A tryptophan on one of the target's helices is the most distinctive residue of this site, a broad aromatic surface among arginines, acidic side chains and small hydrophobic groups. The target is a putative isochorismatase from Pseudomonadota, possibly one domain of it, and the binder is a 68-residue minibinder. All structures here are computed, and every verdict on binding is a prediction drawn from a modeled interface, with nothing measured.

Target sequence: MLLTAAQSGLLIVDVQEKLAPVMSEPRRVLQNCGLLLRAAARLGVPALVSEQYPRGIGPTVVDLRQWIGPEAIAEKIHFSCADEPALLERLGAWNRPQLVVAGIEAHICVLQTALGLAARGFRPFVVADACASRQPSSEALAMDRLRQAGVAVVSTEMVLFEWLNRAGTPEFKELSPLIR

Starting binder: MKVTLEEFLKAYARLLAEEAARHKREGIKTPPDALEIFEAALAEVGADDSERWRLHRVMSKEAEKHLN

Computed backbone of the complex, before any changes:
Amino acid sequence: MLLTAAQSGLLIVDVQEKLAPVMSEPRRVLQNCGLLLRAAARLGVPALVSEQYPRGIGPTVVDLRQWIGPEAIAEKIHFSCADEPALLERLGAWNRPQLVVAGIEAHICVLQTALGLAARGFRPFVVADACASRQPSSEALAMDRLRQAGVAVVSTEMVLFEWLNRAGTPEFKELSPLIR
Amino acid sequence: MKVTLEEFLKAYARLLAEEAARHKREGIKTPPDALEIFEAALAEVGADDSERWRLHRVMSKEAEKHLN
């Protein structure tokens, strides 16, 4: 099934100051998560950004915080956002069955969140090129496991073009130059 | 390595101000992208990859002054 902006919510997982620099491709995660947040804001897709124990791991990187308000950031202690009651309640309140998921680490918090959301009746779409792990092999294993479980694995560009739906709109003119 | 924090912050602040002025002149309503400004500042001062995340932390503190 294709994504639509009207049916989607965006969840960015744990892209924090002490985690992002040690990922195998940290620039890619920052660029693509930022692009997803900018697109979501422009297209009316609600967004939530999770933080794992930020007192120890630091806050969400400024590269992403620049695109969202502080109310969109939420703390957790569980690896899965789906196991954090306050986060799950907020996600459910959107009434958005398509949940676009990106962030760190692909094989831990992202994987567990996507599988946990699927088990709760959401339809997760994991954005592979907006996820990272410390090792590329861990990323590959995470994506293989997600595919085997029937979770959609997509790219940032797939998400943005599906949300945009057609060329020639004001939104397309504003967002398409960012998608190189 | 030989790039001082002062050199980096001076480049970052100037590049940010120039981009903000361009956004105003051209009617661009979003703020300047801190990541793009950071990459431009690194290139201008000649910082290598070993200094990237140290300077990113420095940029993060400076950028927070401009988010609000």

That tryptophan is the target's Trp67, and the binder's loop residues Pro31 and Asp33 rest against it. The binder's second helix reaches the target's Arg27, Leu30, Gln31, Asp63 and Gln66, while its third runs past Pro21, Pro26 and Val62. Each candidate makes one substitution in the running best, initially the starting binder, and is compared with it.

The first candidate changes the binder's Glu64 to Ile, and predicted binding is much weaker. In the third helix, Glu64 packs and forms a salt bridge with the target's Arg65, while lying near the like-charged Glu17. Isoleucine cannot pair with a charge, but the model places this variant too uncertainly to establish a cause.

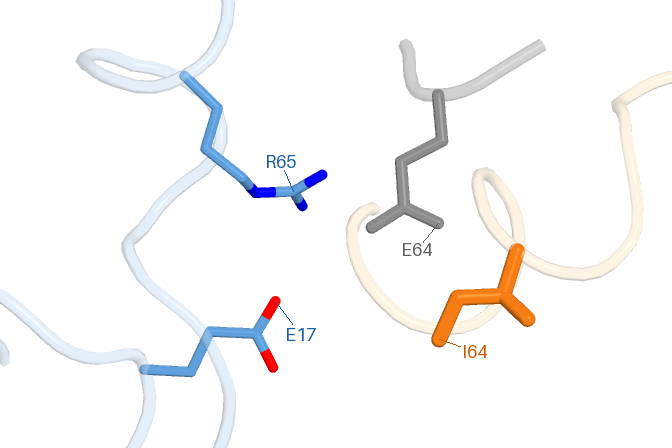
Glu64 to Ile, overlaid on the earlier pose near Glu17 and Arg65, with the old side chain gray, the new one orange and target residues blue. The close-ups each come from a single predicted structure, whose polar contacts are dashed; only those that persist from model to model count as bonds in the text.

Glu64 to Asp also comes out far behind in the prediction. Aspartate keeps the charge on a shorter side chain, so charge alone does not preserve the starting interface. Again there is no reliable pose to interpret.

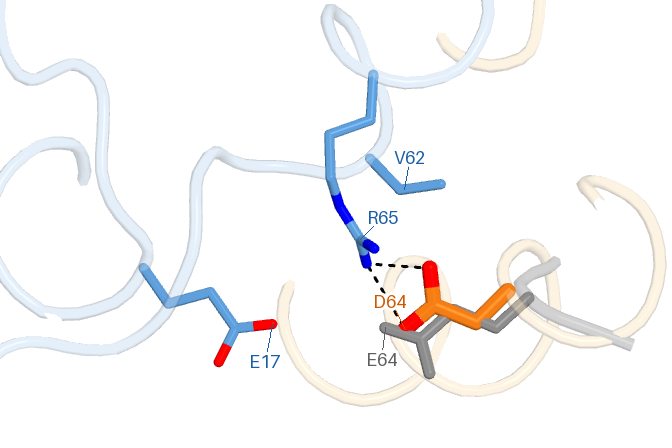
Glu64 to Asp, with the target's Glu17, Val62 and Arg65.

Glu64 to Gln is predicted to weaken binding greatly. Glutamine keeps the length and drops the charge, and the binder's placement is once more uncertain. Such dissimilar replacements faring alike may mean that the starting design is easily unsettled.

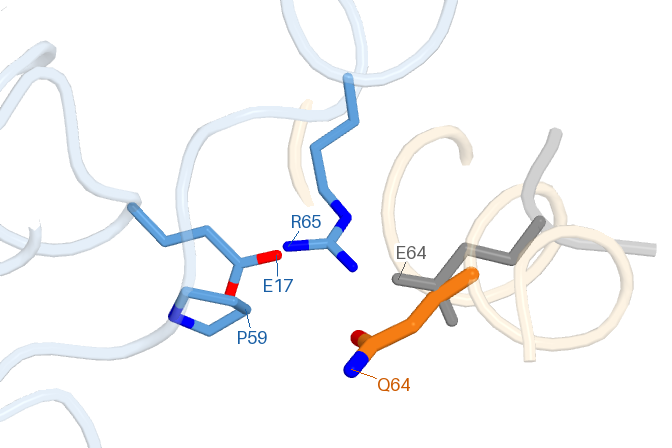
Glu64 to Gln, beside the target's Glu17, Pro59 and Arg65.

With the binder's Leu67 changed to Thr, predicted binding is much weaker. This leucine, in the tail after the third helix, lies against the target's Val62 and Gln66. Smaller, more polar threonine plausibly covers them less well, though no dependable structure confirms it.

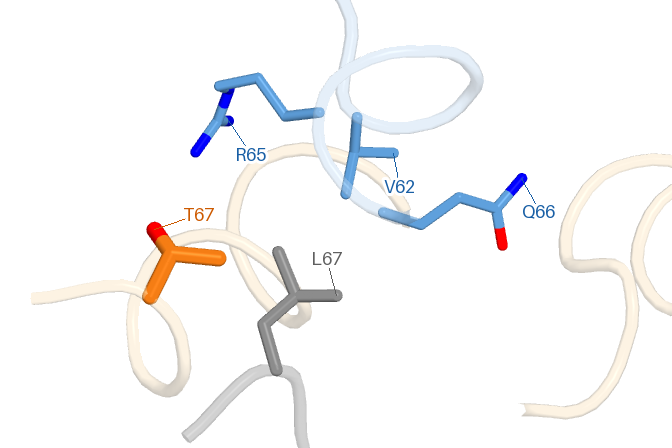
Leu67 to Thr, superimposed on the earlier pose by the target's Val62, Arg65 and Gln66.

Leu5 to Asn, in the binder's first helix, comes out ahead in the prediction. Neither side chain keeps in touch with the target, and elsewhere the binder's Ser60 loses its packing on Val62. The contacts do not explain the gain. Asn5 enters the running best.

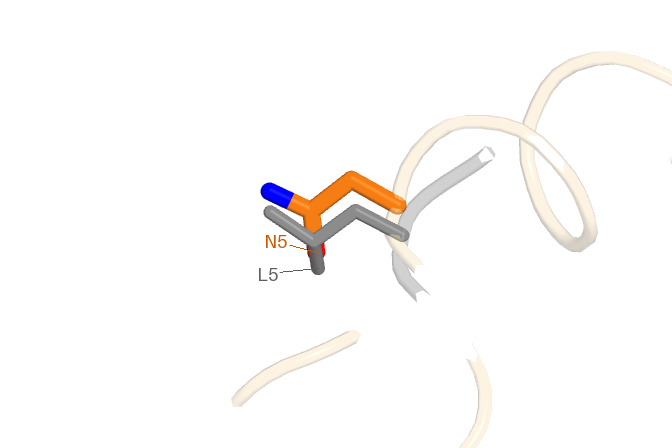
Leu5 to Asn, with no target residue near enough to draw.

Glu39 to Leu, in the second helix, is predicted to weaken binding sharply. The glutamate forms a salt bridge with the target's Arg27, whereas leucine only leans against it, and the binder's Trp53 also loses contact with Leu30. The likely lesson is that nonpolar contact here is a poor substitute for charge pairing.

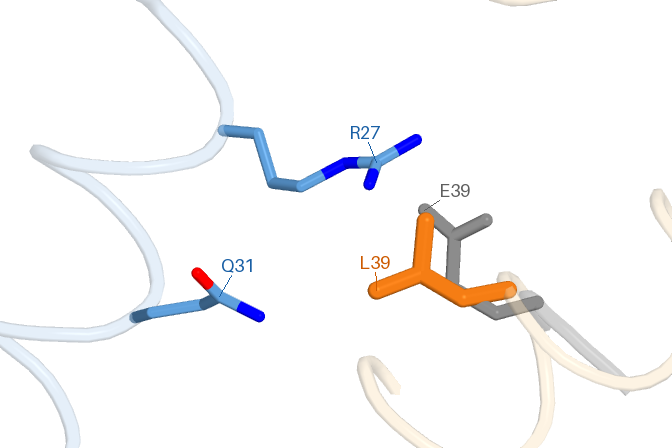
Glu39 to Leu, with the target's Arg27 and Gln31.

Ser60 to Phe, in the third helix, falls far behind in the prediction. The serine only grazes the target's Glu17 and Val62, and the variant has no trustworthy pose. A light contact need not mean spare room, and the ring may simply be too large.

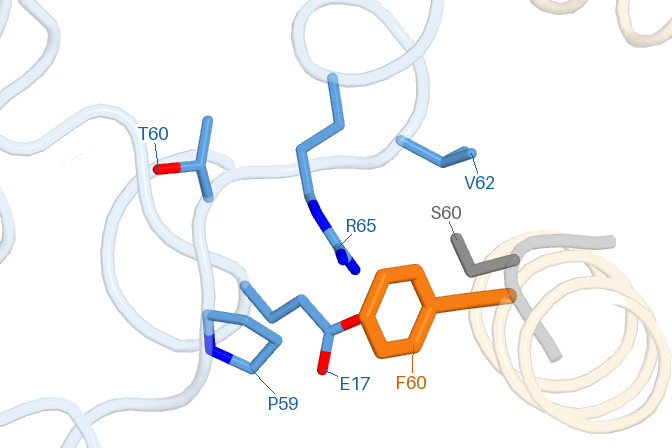
Ser60 to Phe, overlaid on the earlier pose among the target's Glu17, Pro59, Thr60, Val62 and Arg65.

Predicted binding is stronger for Arg52 to Tyr, also in the third helix. The binder's arginine packs against the target's Arg27, bringing positive charges together. Tyrosine keeps the packing with a neutral ring, a common partner for arginine, so relief of repulsion is a reasonable explanation. Tyr52 joins Asn5 in the running best.

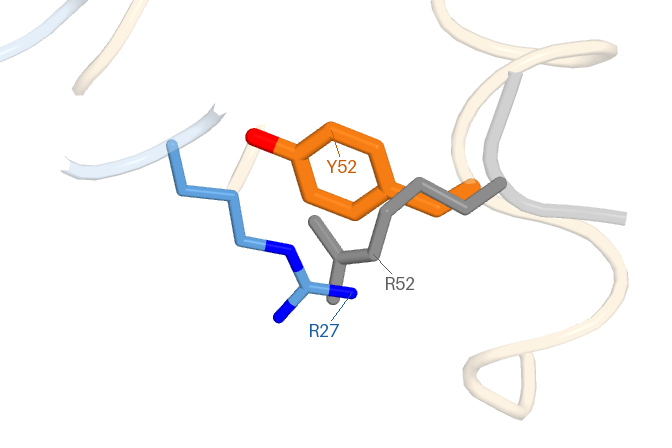
Arg52 to Tyr, next to the target's Arg27.

Glu64 to Ala leaves predicted binding about the same. Alanine gives up the contact with the target's Arg65 and escapes the repulsion from Glu17, while the binder's Arg57 loses its salt bridge to Glu17. The Arg65 pairing is therefore dispensable in this background, perhaps because the design is now less fragile. The running best keeps Glu64.

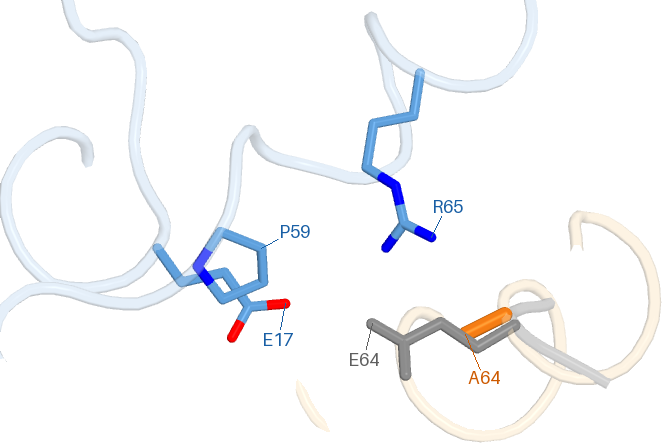
Glu64 to Ala, with the target's Glu17, Pro59 and Arg65.

His56 to Tyr, in the third helix, comes out behind in the prediction. Both residues pack on the target's Asp63 and hydrogen-bond to it, and tyrosine also reaches Leu30. However, the binder's Asp33 loses its hydrogen bond to Gln66. The longer side chain may shift the fit enough to outweigh the added contact.

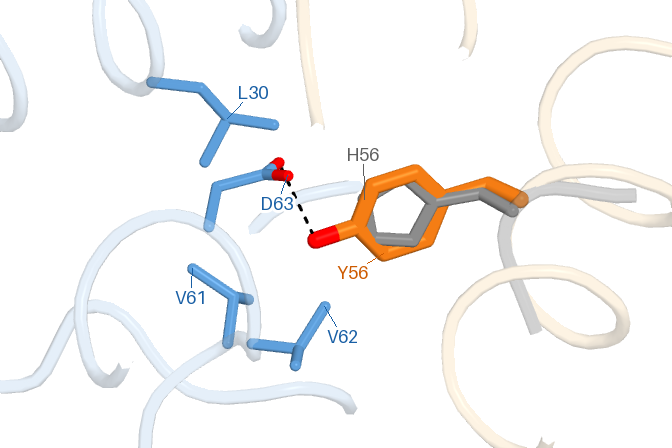
His56 to Tyr, among the target's Leu30, Val61, Val62 and Asp63.

Asp33 to Ser, in the binder's loop, makes little difference to predicted binding. Serine still rests on the target's Trp67 but gives up the salt bridge to Arg38 and the hydrogen bond to Gln66. Neighbors appear to compensate: the binder's Glu36 pairs with Arg38, and the backbone of Pro32 bonds to Gln66. Asp33 stays.

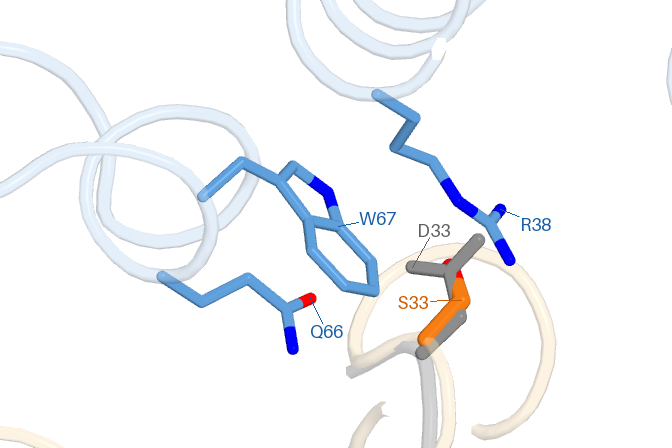
Asp33 to Ser, with the target's Arg38, Gln66 and Trp67.

Asp49 to Glu, in the third helix, comes out roughly level in the prediction. Aspartate only brushes the target's Arg27, and the longer glutamate makes a salt bridge with it. Meanwhile the binder's Arg57 parts from Glu17, so gain and loss may cancel. The substitution is not kept.

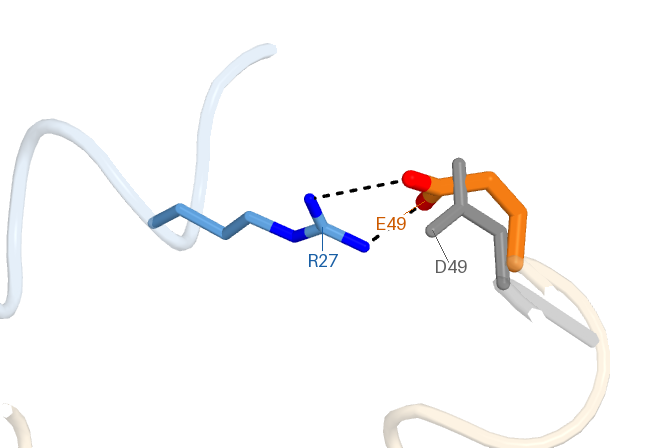
Asp49 to Glu, beside the target's Arg27.

For Asp49 to Asn, predicted binding is again essentially unchanged. The neutral amide hydrogen-bonds to the target's Arg27, suggesting that this position accepts polar side chains with or without charge. The running best retains Asp49.

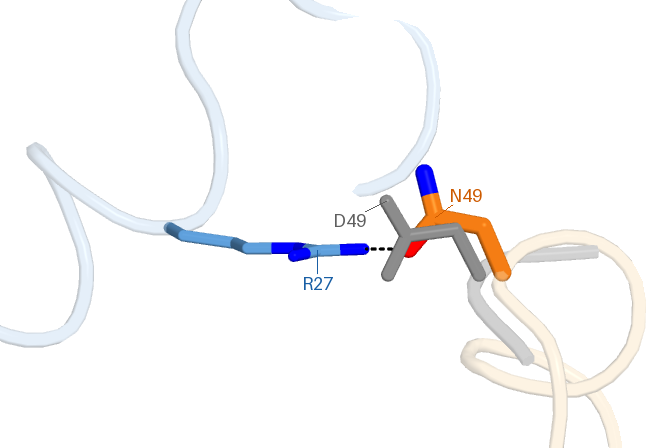
Asp49 to Asn, beside the target's Arg27.

Ala34 to Leu, at the start of the second helix, is predicted to strengthen binding. The backbone hydrogen bond to the target's Gln66 survives, and leucine adds packing against that residue. The binder's Pro32 backbone now bonds to Gln66 as Asp33 lets go, and Ser60 and Glu64 settle against Val62. The larger side chain seems to seat the binder more closely, and Leu34 is carried forward.

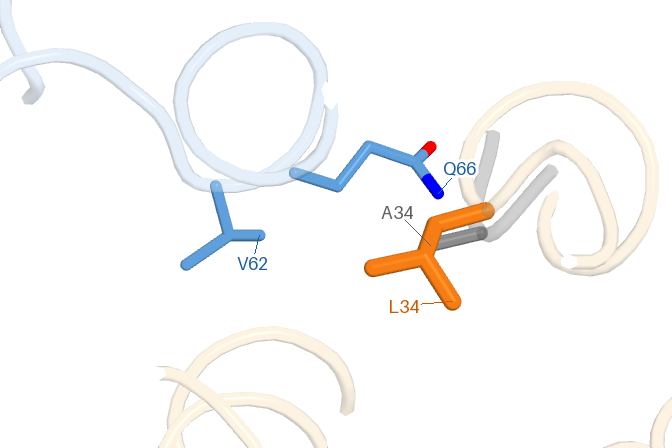
Ala34 to Leu, with the target's Val62 and Gln66.

Glu64 to Gln, made in this updated running best, leaves predicted binding about where it was. Glutamate packs on the target's Val62 and pairs with Arg65, while glutamine hardly reaches Arg65, and the binder's Leu67 slips off that arginine too. The same substitution was very costly in the prediction for the starting binder, so its effect depends on the surrounding sequence. Glu64 remains.

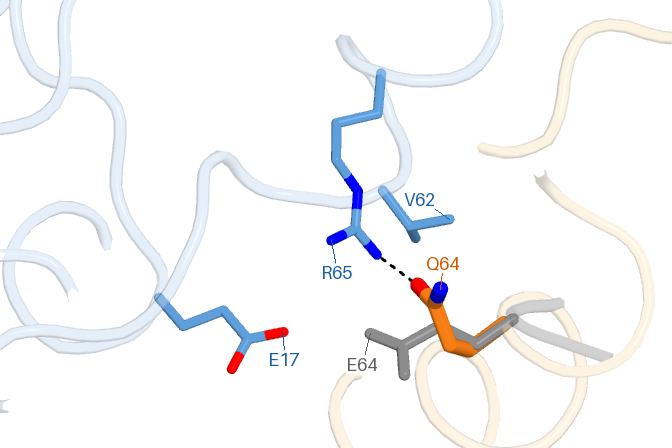
Glu64 to Gln, with the target's Glu17, Val62 and Arg65.

The best design overall combines Leu5 to Asn, Arg52 to Tyr and Ala34 to Leu. Its predicted binding is much stronger than the starting binder's, and its interface is modeled with confidence.

Final binder: MKVTNEEFLKAYARLLAEEAARHKREGIKTPPDLLEIFEAALAEVGADDSEYWRLHRVMSKEAEKHLN

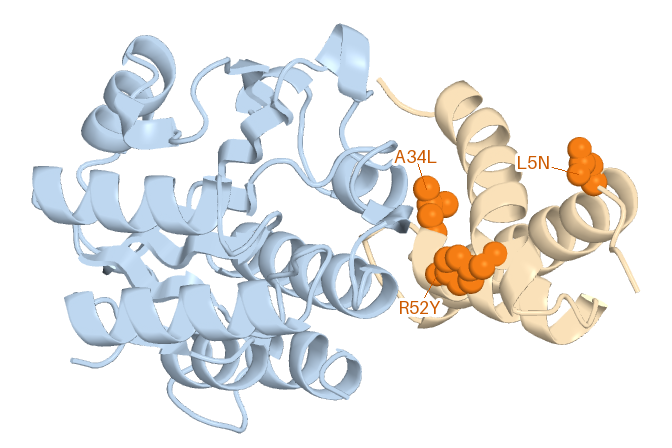
The final complex, with the target pale blue, the binder pale orange and the side chains that differ from the start as orange spheres.

The predictions favor a binder that surrounds the target's Arg27 with compatible partners: an acid at binder position 39, a neutral aromatic at 52 and a polar residue at 49. Glu39 matters in its comparison even though the final model shows Asp49 making the salt bridge. Around the target's Val62 and Gln66, they favor leucines at 34 and 67 and a small residue at 60, with histidine at 56 facing Asp63. Asn5 is favored for reasons the contacts leave open.

Other binder residues carry the modeled interface but were never varied: Pro31 on the target's Trp67, Leu35 and Trp53 around Leu30, Met59 and Ala63 on Val62, and Arg57 paired with Glu17. Position 33 accepts aspartate or serine. Glutamate is the safest choice at 64, although the improved designs tolerate alanine or glutamine. The predictions argue against a positive charge at 52, leucine in place of the acid at 39, bulkier rings at 56 or 60, and threonine at 67.